A loop tryptophan, flanked by a tyrosine and several aliphatic side chains, marked the binding site on the target, a phage RecA-dependent nuclease from Burkholderiales. All structures and binding changes described here were predicted by computer, and none was observed experimentally.

Target sequence: MTRAESAYLGKVARLGCACCQLLGVGEEDTPVEIHHIREGQGMAQRAPHWLAVPLCVPCHRGDRGVHGDRSILRQLKCTELELLSWVISRTQS

Starting minibinder, 89 residues: QFEKTMEKLFNAFKKFYKEFEDEFEKVLEKFKNVSSPDDIKDAKKAAEDLADKVGDYYKDKDKGEDFKGIFGAVANVFVAKLEKKLAAQ

The binder's first helix lay along the target helix bearing Leu81, Glu82 and Ile88, while its fourth covered target Tyr8, Trp50 and Leu51. Each candidate was made from and compared with the reference, the best design so far. Below, residues belong to the binder unless marked as the target's.

## Candidate 1

The first mutations were asparagine in place of Phe16, lysine in place of Pro37 and glutamate in place of Asp62. Only Phe16 had steady partners, target Ser89, Gln92 and Ser93. Predicted affinity was higher, and this became the reference. Asn16 hydrogen-bonded to the backbone of target Ser93, and Glu62 formed a salt bridge with target Lys11. Either polar pairing may have helped.

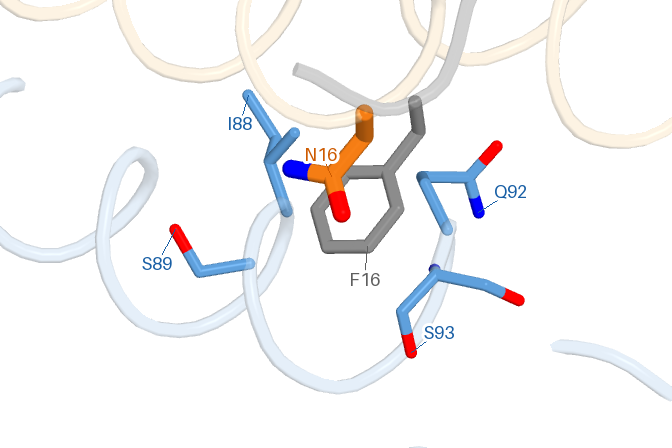
Asparagine (orange) replaces Phe16 (gray) beside target Ser89, Gln92 and Ser93 (blue). Here and below, any dashes link polar atoms that lie close in one sampled model; the text counts only contacts that most of the models share.

## Candidate 2

Glutamine went in place of Leu9, phenylalanine in place of Tyr17 and methionine in place of Ala80. On the target, Leu9 had covered Leu81, Leu84 and Ser85, Tyr17 had bonded to Gln92, and Ala80 had grazed Gly40. Predicted affinity was about the same. Gln9 hydrogen-bonded to target Glu39 and Thr79, perhaps offsetting bonds lost at positions 5 and 17.

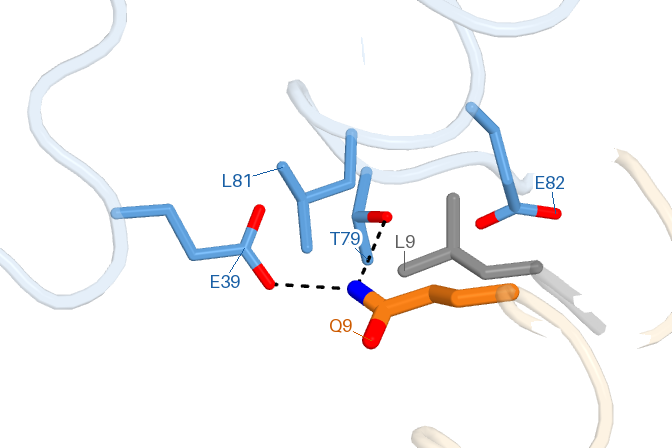
Glutamine replaces Leu9 near target Glu39 and Thr79, with the old binder overlaid on the new pose.

## Candidate 3

This candidate had alanine in place of Leu9, leucine in place of Phe13 and histidine in place of Phe78, whose target partners included Leu84, Ile88 and, marginally, Leu81, respectively. Predicted binding hardly changed. Leu13 still met target Ile88, and a bond from the Ala9 backbone to target Ser85 may have compensated for lost packing.

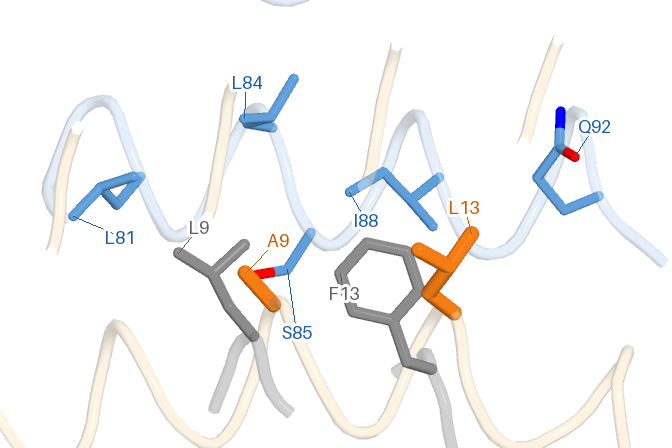
Alanine replaces Leu9 and leucine replaces Phe13 opposite target Leu84, Ser85 and Ile88.

## Candidate 4

Methionine stood in place of Ala12, asparagine in place of Lys63 and tyrosine in place of Val77. Ala12 had rested on target Ser85 and Ile88, while the others made only glancing contacts. The mutations were predicted to weaken binding. Tyr77 reached target Ile37 and Arg38, but Thr5 lost target Glu82, suggesting that added bulk displaced the first helix.

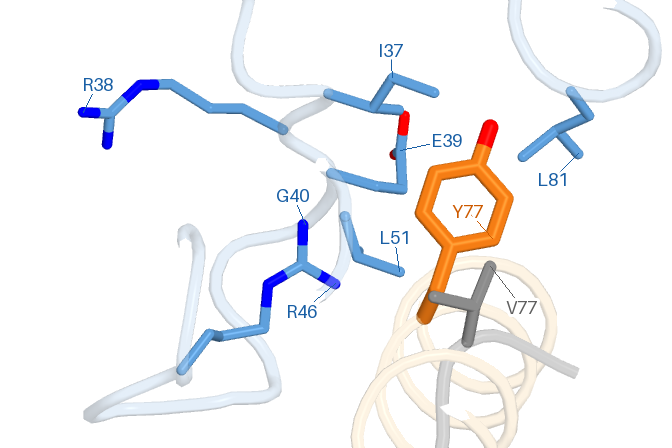
Tyrosine replaces Val77 near target Ile37, Arg38 and Leu51.

## Candidate 5

Tryptophan in place of Phe67 came with methionine in place of Ile70 and tyrosine in place of Phe78. Ile70 had nestled among target Tyr8, Trp50, Ile88 and Gln92; both phenylalanines were peripheral. Predicted affinity was far lower. Positions 67 and 70 both lost target Gln92, a modest change that did not fully explain the drop.

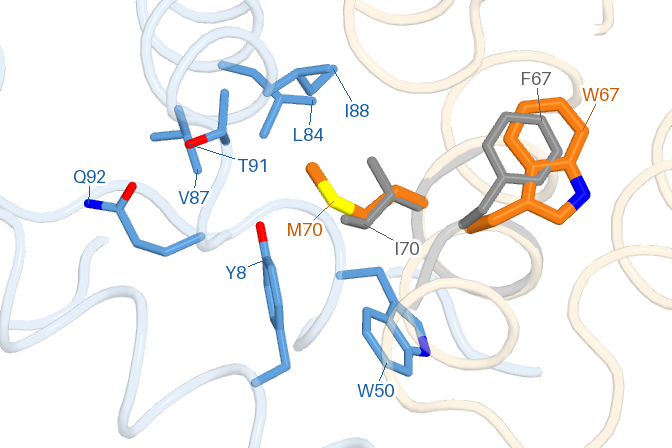
Methionine replaces Ile70 and tryptophan replaces Phe67 near target Trp50 and Gln92.

## Candidate 6

The first helix received serine in place of Ala12, isoleucine in place of Phe13 and aspartate in place of Asn16, which together had touched target Ser85, Ile88, Gln92 and Ser93. Predicted affinity held roughly level. Those contacts survived, and new hydrogen bonds from Ser12 to target Ser85 possibly balanced losses at target Glu82.

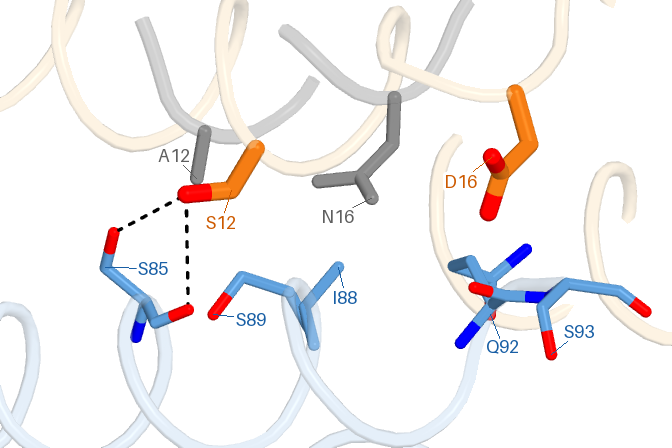
Serine replaces Ala12 and aspartate replaces Asn16 along target Ser85, Ile88 and Ser93.

## Candidate 7

Here phenylalanine was in place of Lys8, glutamine in place of Ala12 and alanine in place of Val74. On the target, Lys8 had paired with Glu82, Ala12 had met Ser85 and Ile88, and Val74 had brushed Leu51 and Leu84. Much weaker binding was predicted. Phe8 touched the glutamate but could form no salt bridge, and Thr5 lost its bond there, both plausible costs.

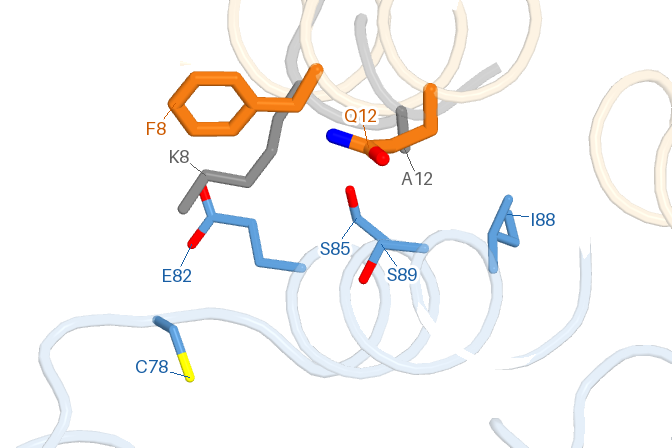
Glutamine replaces Ala12 and phenylalanine replaces Lys8 facing target Glu82 and Ser85.

## Candidate 8

Glutamate in place of Lys8, the partner of target Glu82, accompanied histidine in place of Phe78, which had skimmed target Leu81. Predicted affinity was lower. Glu8 set a negative charge beside the target's carboxylate. Repulsion seemed the likelier cause, since candidate 3 had tolerated His78.

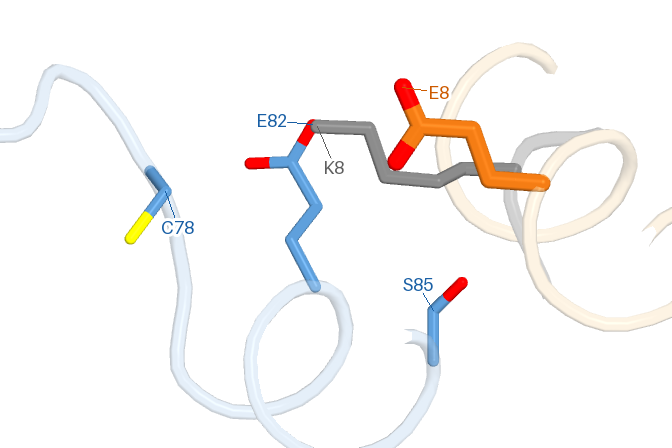
Glutamate replaces Lys8 next to target Glu82.

## Candidate 9

Valine went in place of Glu62, which had paired with target Lys11, and methionine in place of Ile70, beside target Trp50. The pair was predicted to weaken binding. The salt bridge vanished, and Met70 again missed target Gln92. Either loss could have contributed.

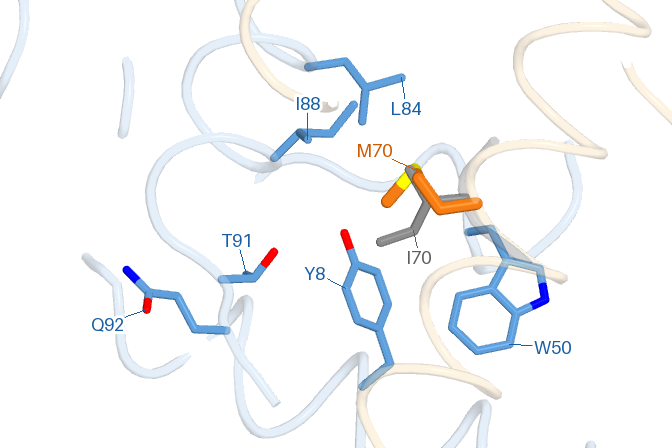
Methionine replaces Ile70 among target Tyr8, Trp50 and Ile88.

## Candidate 10

The mutations were phenylalanine in place of Thr5 and aspartate in place of Glu62. Thr5 had touched target Leu81 and hydrogen-bonded to target Glu82; Glu62 had engaged target Lys11. Predicted affinity was much lower. Both polar links disappeared, and Lys8, Leu9 and Ala12 each lost packing, as though the ring had pried the helix away.

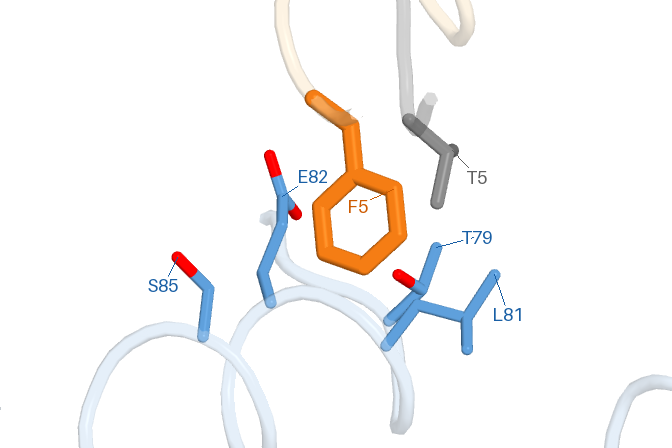
Phenylalanine replaces Thr5 beside target Leu81 and Glu82.

## Candidate 11

Arginine in place of Lys8 joined threonine in place of Ile70 and lysine in place of Ala73, positions facing target Glu82, Trp50 and Leu51, respectively. Little change in binding was predicted. Arg8 preserved the salt bridge. Thr70 lost target Ile88 but bonded to target Gln92, and Lys73 stretched over target Pro48 and Trp50, probably an even trade.

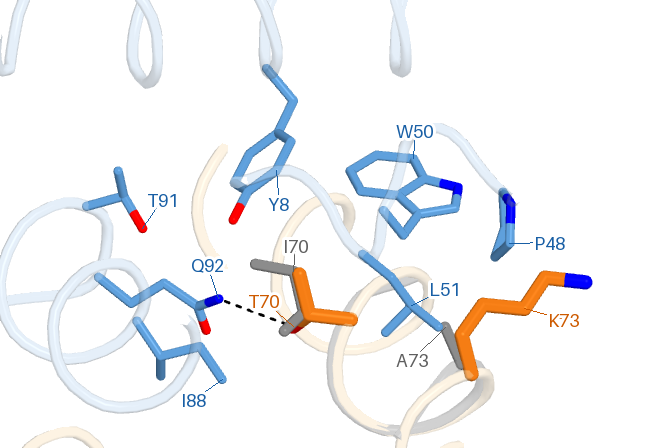
Threonine replaces Ile70 and lysine replaces Ala73 around target Pro48, Trp50 and Leu51.

## Candidate 12

This design carried histidine in place of Asn16, leucine in place of Lys63 and glutamine in place of Ile70. All three originals had bordered target Gln92, Lys63 only loosely. Predicted affinity stayed similar. Gln70 hydrogen-bonded to target Tyr8, Gln92 and the Trp50 backbone, suggesting that this patch could accept a polar group by supplying it with partners.

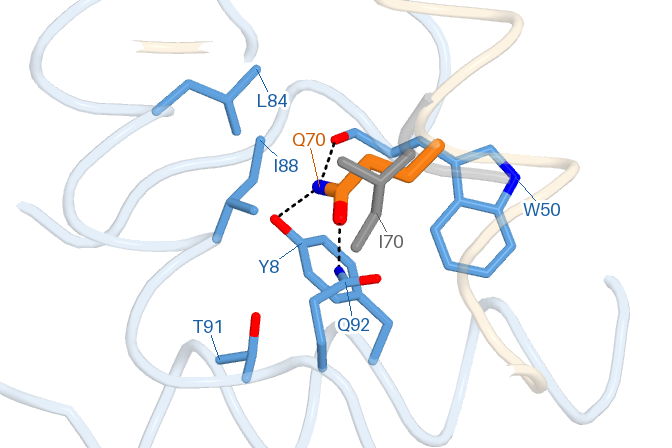
Glutamine replaces Ile70 among target Tyr8, Trp50 and Gln92.

## Candidate 13

Alanine stood in place of Phe13, leucine in place of Phe67 and isoleucine in place of Val77. Phe13 had leaned on target Ile88, while the others scarcely reached the target. The set was predicted to weaken binding greatly. Ile77 packed more closely, but Ala13 and Leu67 had no steady target contact. Removing both rings may also have loosened the binder's own core.

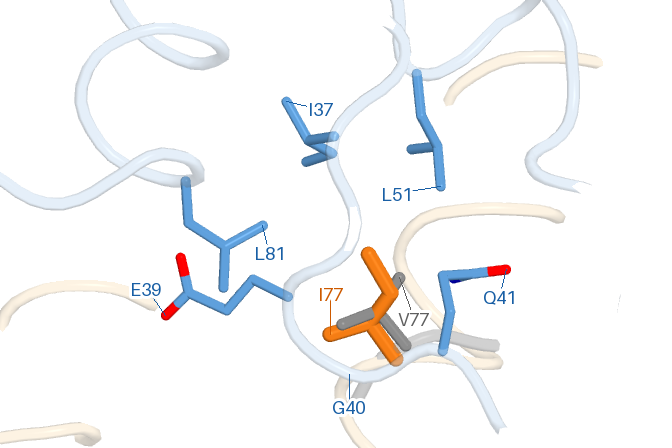
Isoleucine replaces Val77 near target Gly40, Leu51 and Leu81.

## Candidate 14

Arginine went in place of Lys4, aspartate in place of Glu62 and leucine in place of Ile70. On the target, Lys4 had grazed Glu82, Glu62 had paired with Lys11, and Ile70 had covered Tyr8 and Trp50. Predicted affinity was higher, making this the reference. Arg4 gained a salt bridge to target Glu82, and Leu70 held both target rings while Asp66 and Ala73 closed in on them. These gains apparently outweighed the bridge lost at position 62.

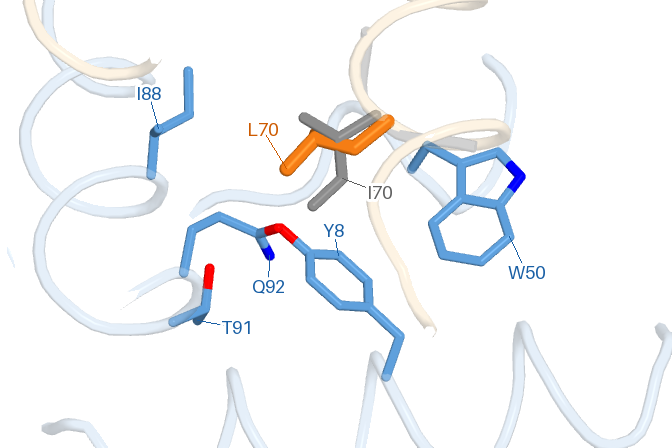
Leucine replaces Ile70 beside target Tyr8, Trp50 and Gln92.

## Candidate 15

Serine in place of Thr5, a partner of target Leu81 and Glu82, came with alanine in place of Val34 and glutamate in place of Asp62, neither in steady contact. Predicted affinity was essentially unchanged. Ser5 added a hydrogen bond to target Thr79 without evident benefit, and Glu62 did not regain its salt bridge.

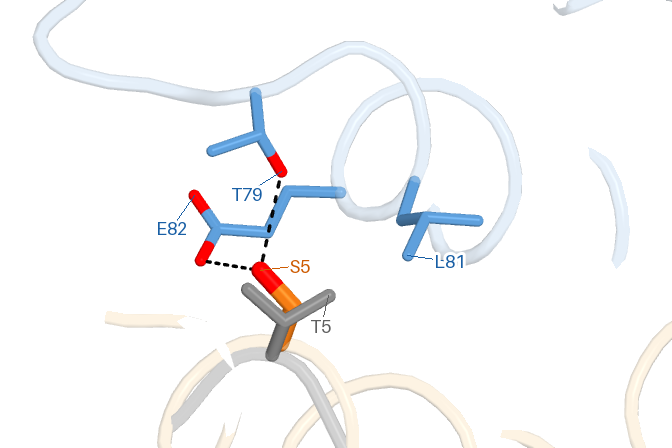
Serine replaces Thr5 near target Thr79 and Glu82.

## Candidate 16

Serine in place of Thr5, opposite target Glu82, recurred with lysine in place of Glu21, outside the interface. The prediction showed no real shift in binding. Ser5 bonded to target Thr79 and Glu82, but Lys8 lost its salt bridge, possibly cancelling the gain.

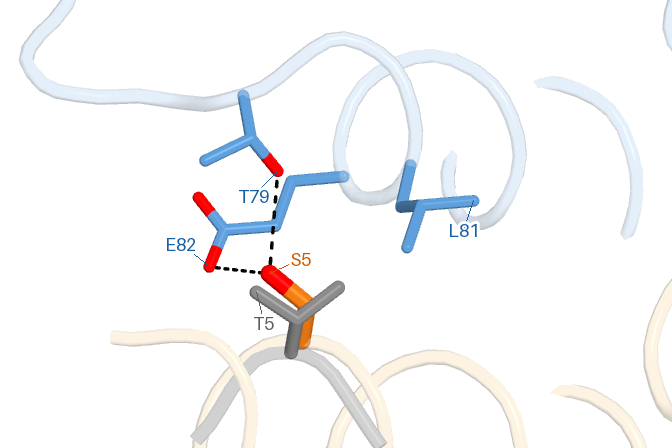
Serine replaces Thr5 facing target Thr79, Leu81 and Glu82.

## Candidate 17

The first helix took alanine in place of Thr5, tyrosine in place of Lys8 and histidine in place of Asn16. The first two had bonded to target Glu82, the third to the target Ser93 backbone. Lower affinity was predicted. His16 found other backbone partners, but positions 5 and 8 no longer made polar links to the glutamate, the likelier source of harm.

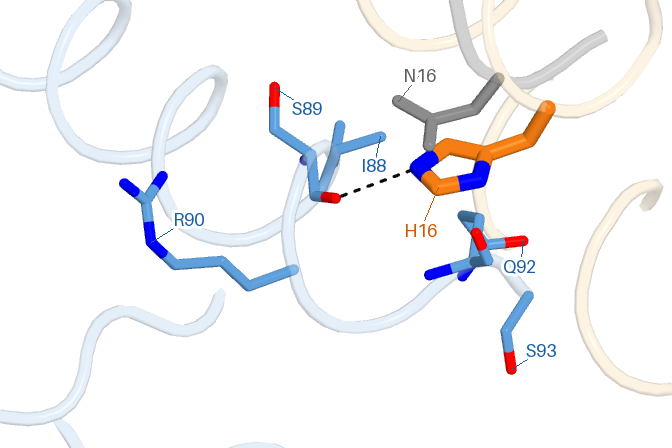
Histidine replaces Asn16 beside target Ser89 and Gln92.

## Candidate 18

Serine in place of Thr5, again at target Glu82, was combined with leucine in place of Phe78, which lacked a steady partner. This was predicted to strengthen binding and became the reference. Ser5 bonded to target Thr79 and Glu82, while Phe2, Lys81 and, faintly, Leu78 met target Leu81. Since serine had brought no gain in candidates 15 and 16, Leu78 or the combination probably mattered, perhaps by letting the helices settle.

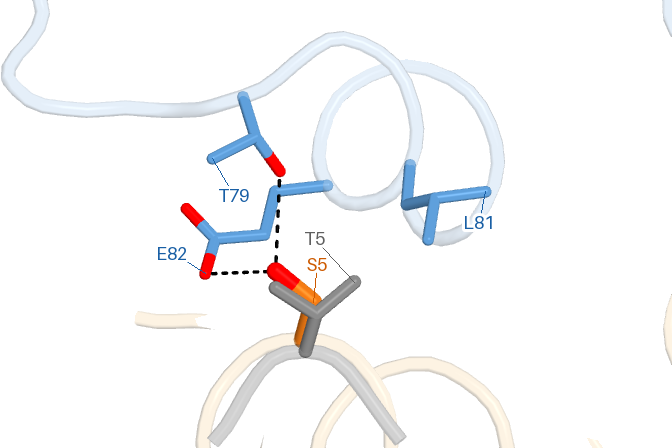
Serine replaces Thr5 alongside target Thr79, Leu81 and Glu82.

## Candidate 19

Lysine went in place of Asn16, asparagine in place of Lys59 and tyrosine in place of Phe67. Asn16 had bonded to the target Ser93 backbone, Phe67 had brushed target Gln92, and Lys59 had no steady partner. Predicted affinity was lower. Lys16 bonded to target Thr91, but Tyr17 and position 67 lost target Gln92, which may have cost more.

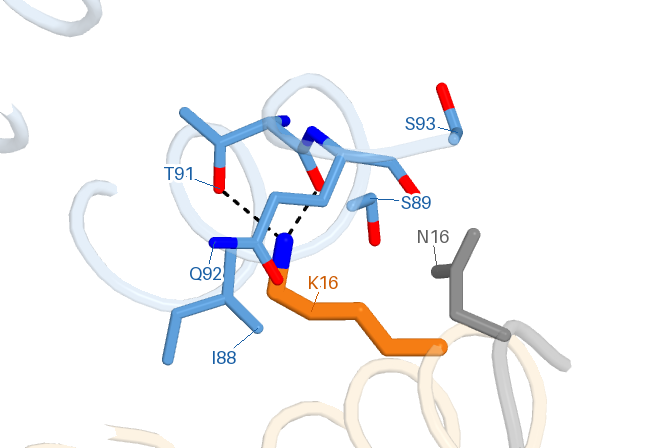
Lysine replaces Asn16 near target Thr91 and Gln92.

## What the predictions favored

Candidate 18 was the best design, with far higher predicted affinity than the start. It carried the new residues Arg4, Ser5, Asn16, Lys37, Leu70 and Leu78.

Final sequence: QFERSMEKLFNAFKKNYKEFEDEFEKVLEKFKNVSSKDDIKDAKKAAEDLADKVGDYYKDKDKGEDFKGLFGAVANVLVAKLEKKLAAQ

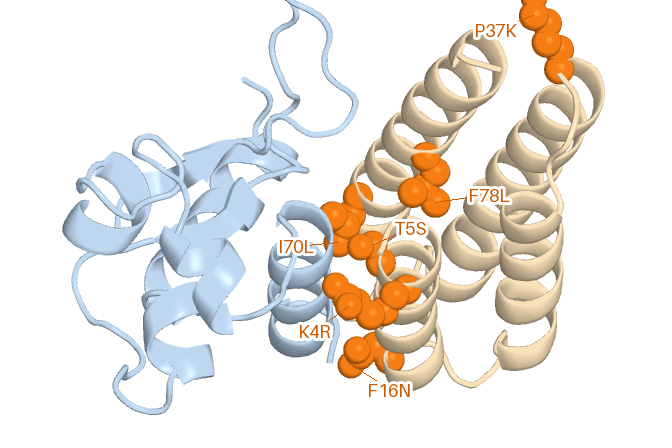
The final complex shows the target in pale blue, the binder in pale orange and the side chains changed from the start as orange spheres.

Because mutations always came in groups, preferences at single positions remained inferences. Around target Glu82, the predictions favored positive side chains at binder positions 4 and 8 and a small hydroxyl-bearing residue at 5. Along target Ser85 and Ile88 they favored a small residue at 12 and a sizeable hydrophobic one at 13, followed by a polar residue at 16, such as asparagine, able to bond to the target backbone.

On the fourth helix, the favored arrangement set Leu70 against target Tyr8 and Trp50, Val77 against target Leu51 and Leu81, and Leu78 at the margin. Salt bridges from Asp66 to target Lys11 and from Lys81 to target Glu39 flanked this hydrophobic center, although neither binder residue was varied. The predictions argued against an aromatic residue at 5 or 8, an acid at 8, long side chains at 12, methionine at 70, enlarging Val77 and replacing Phe67.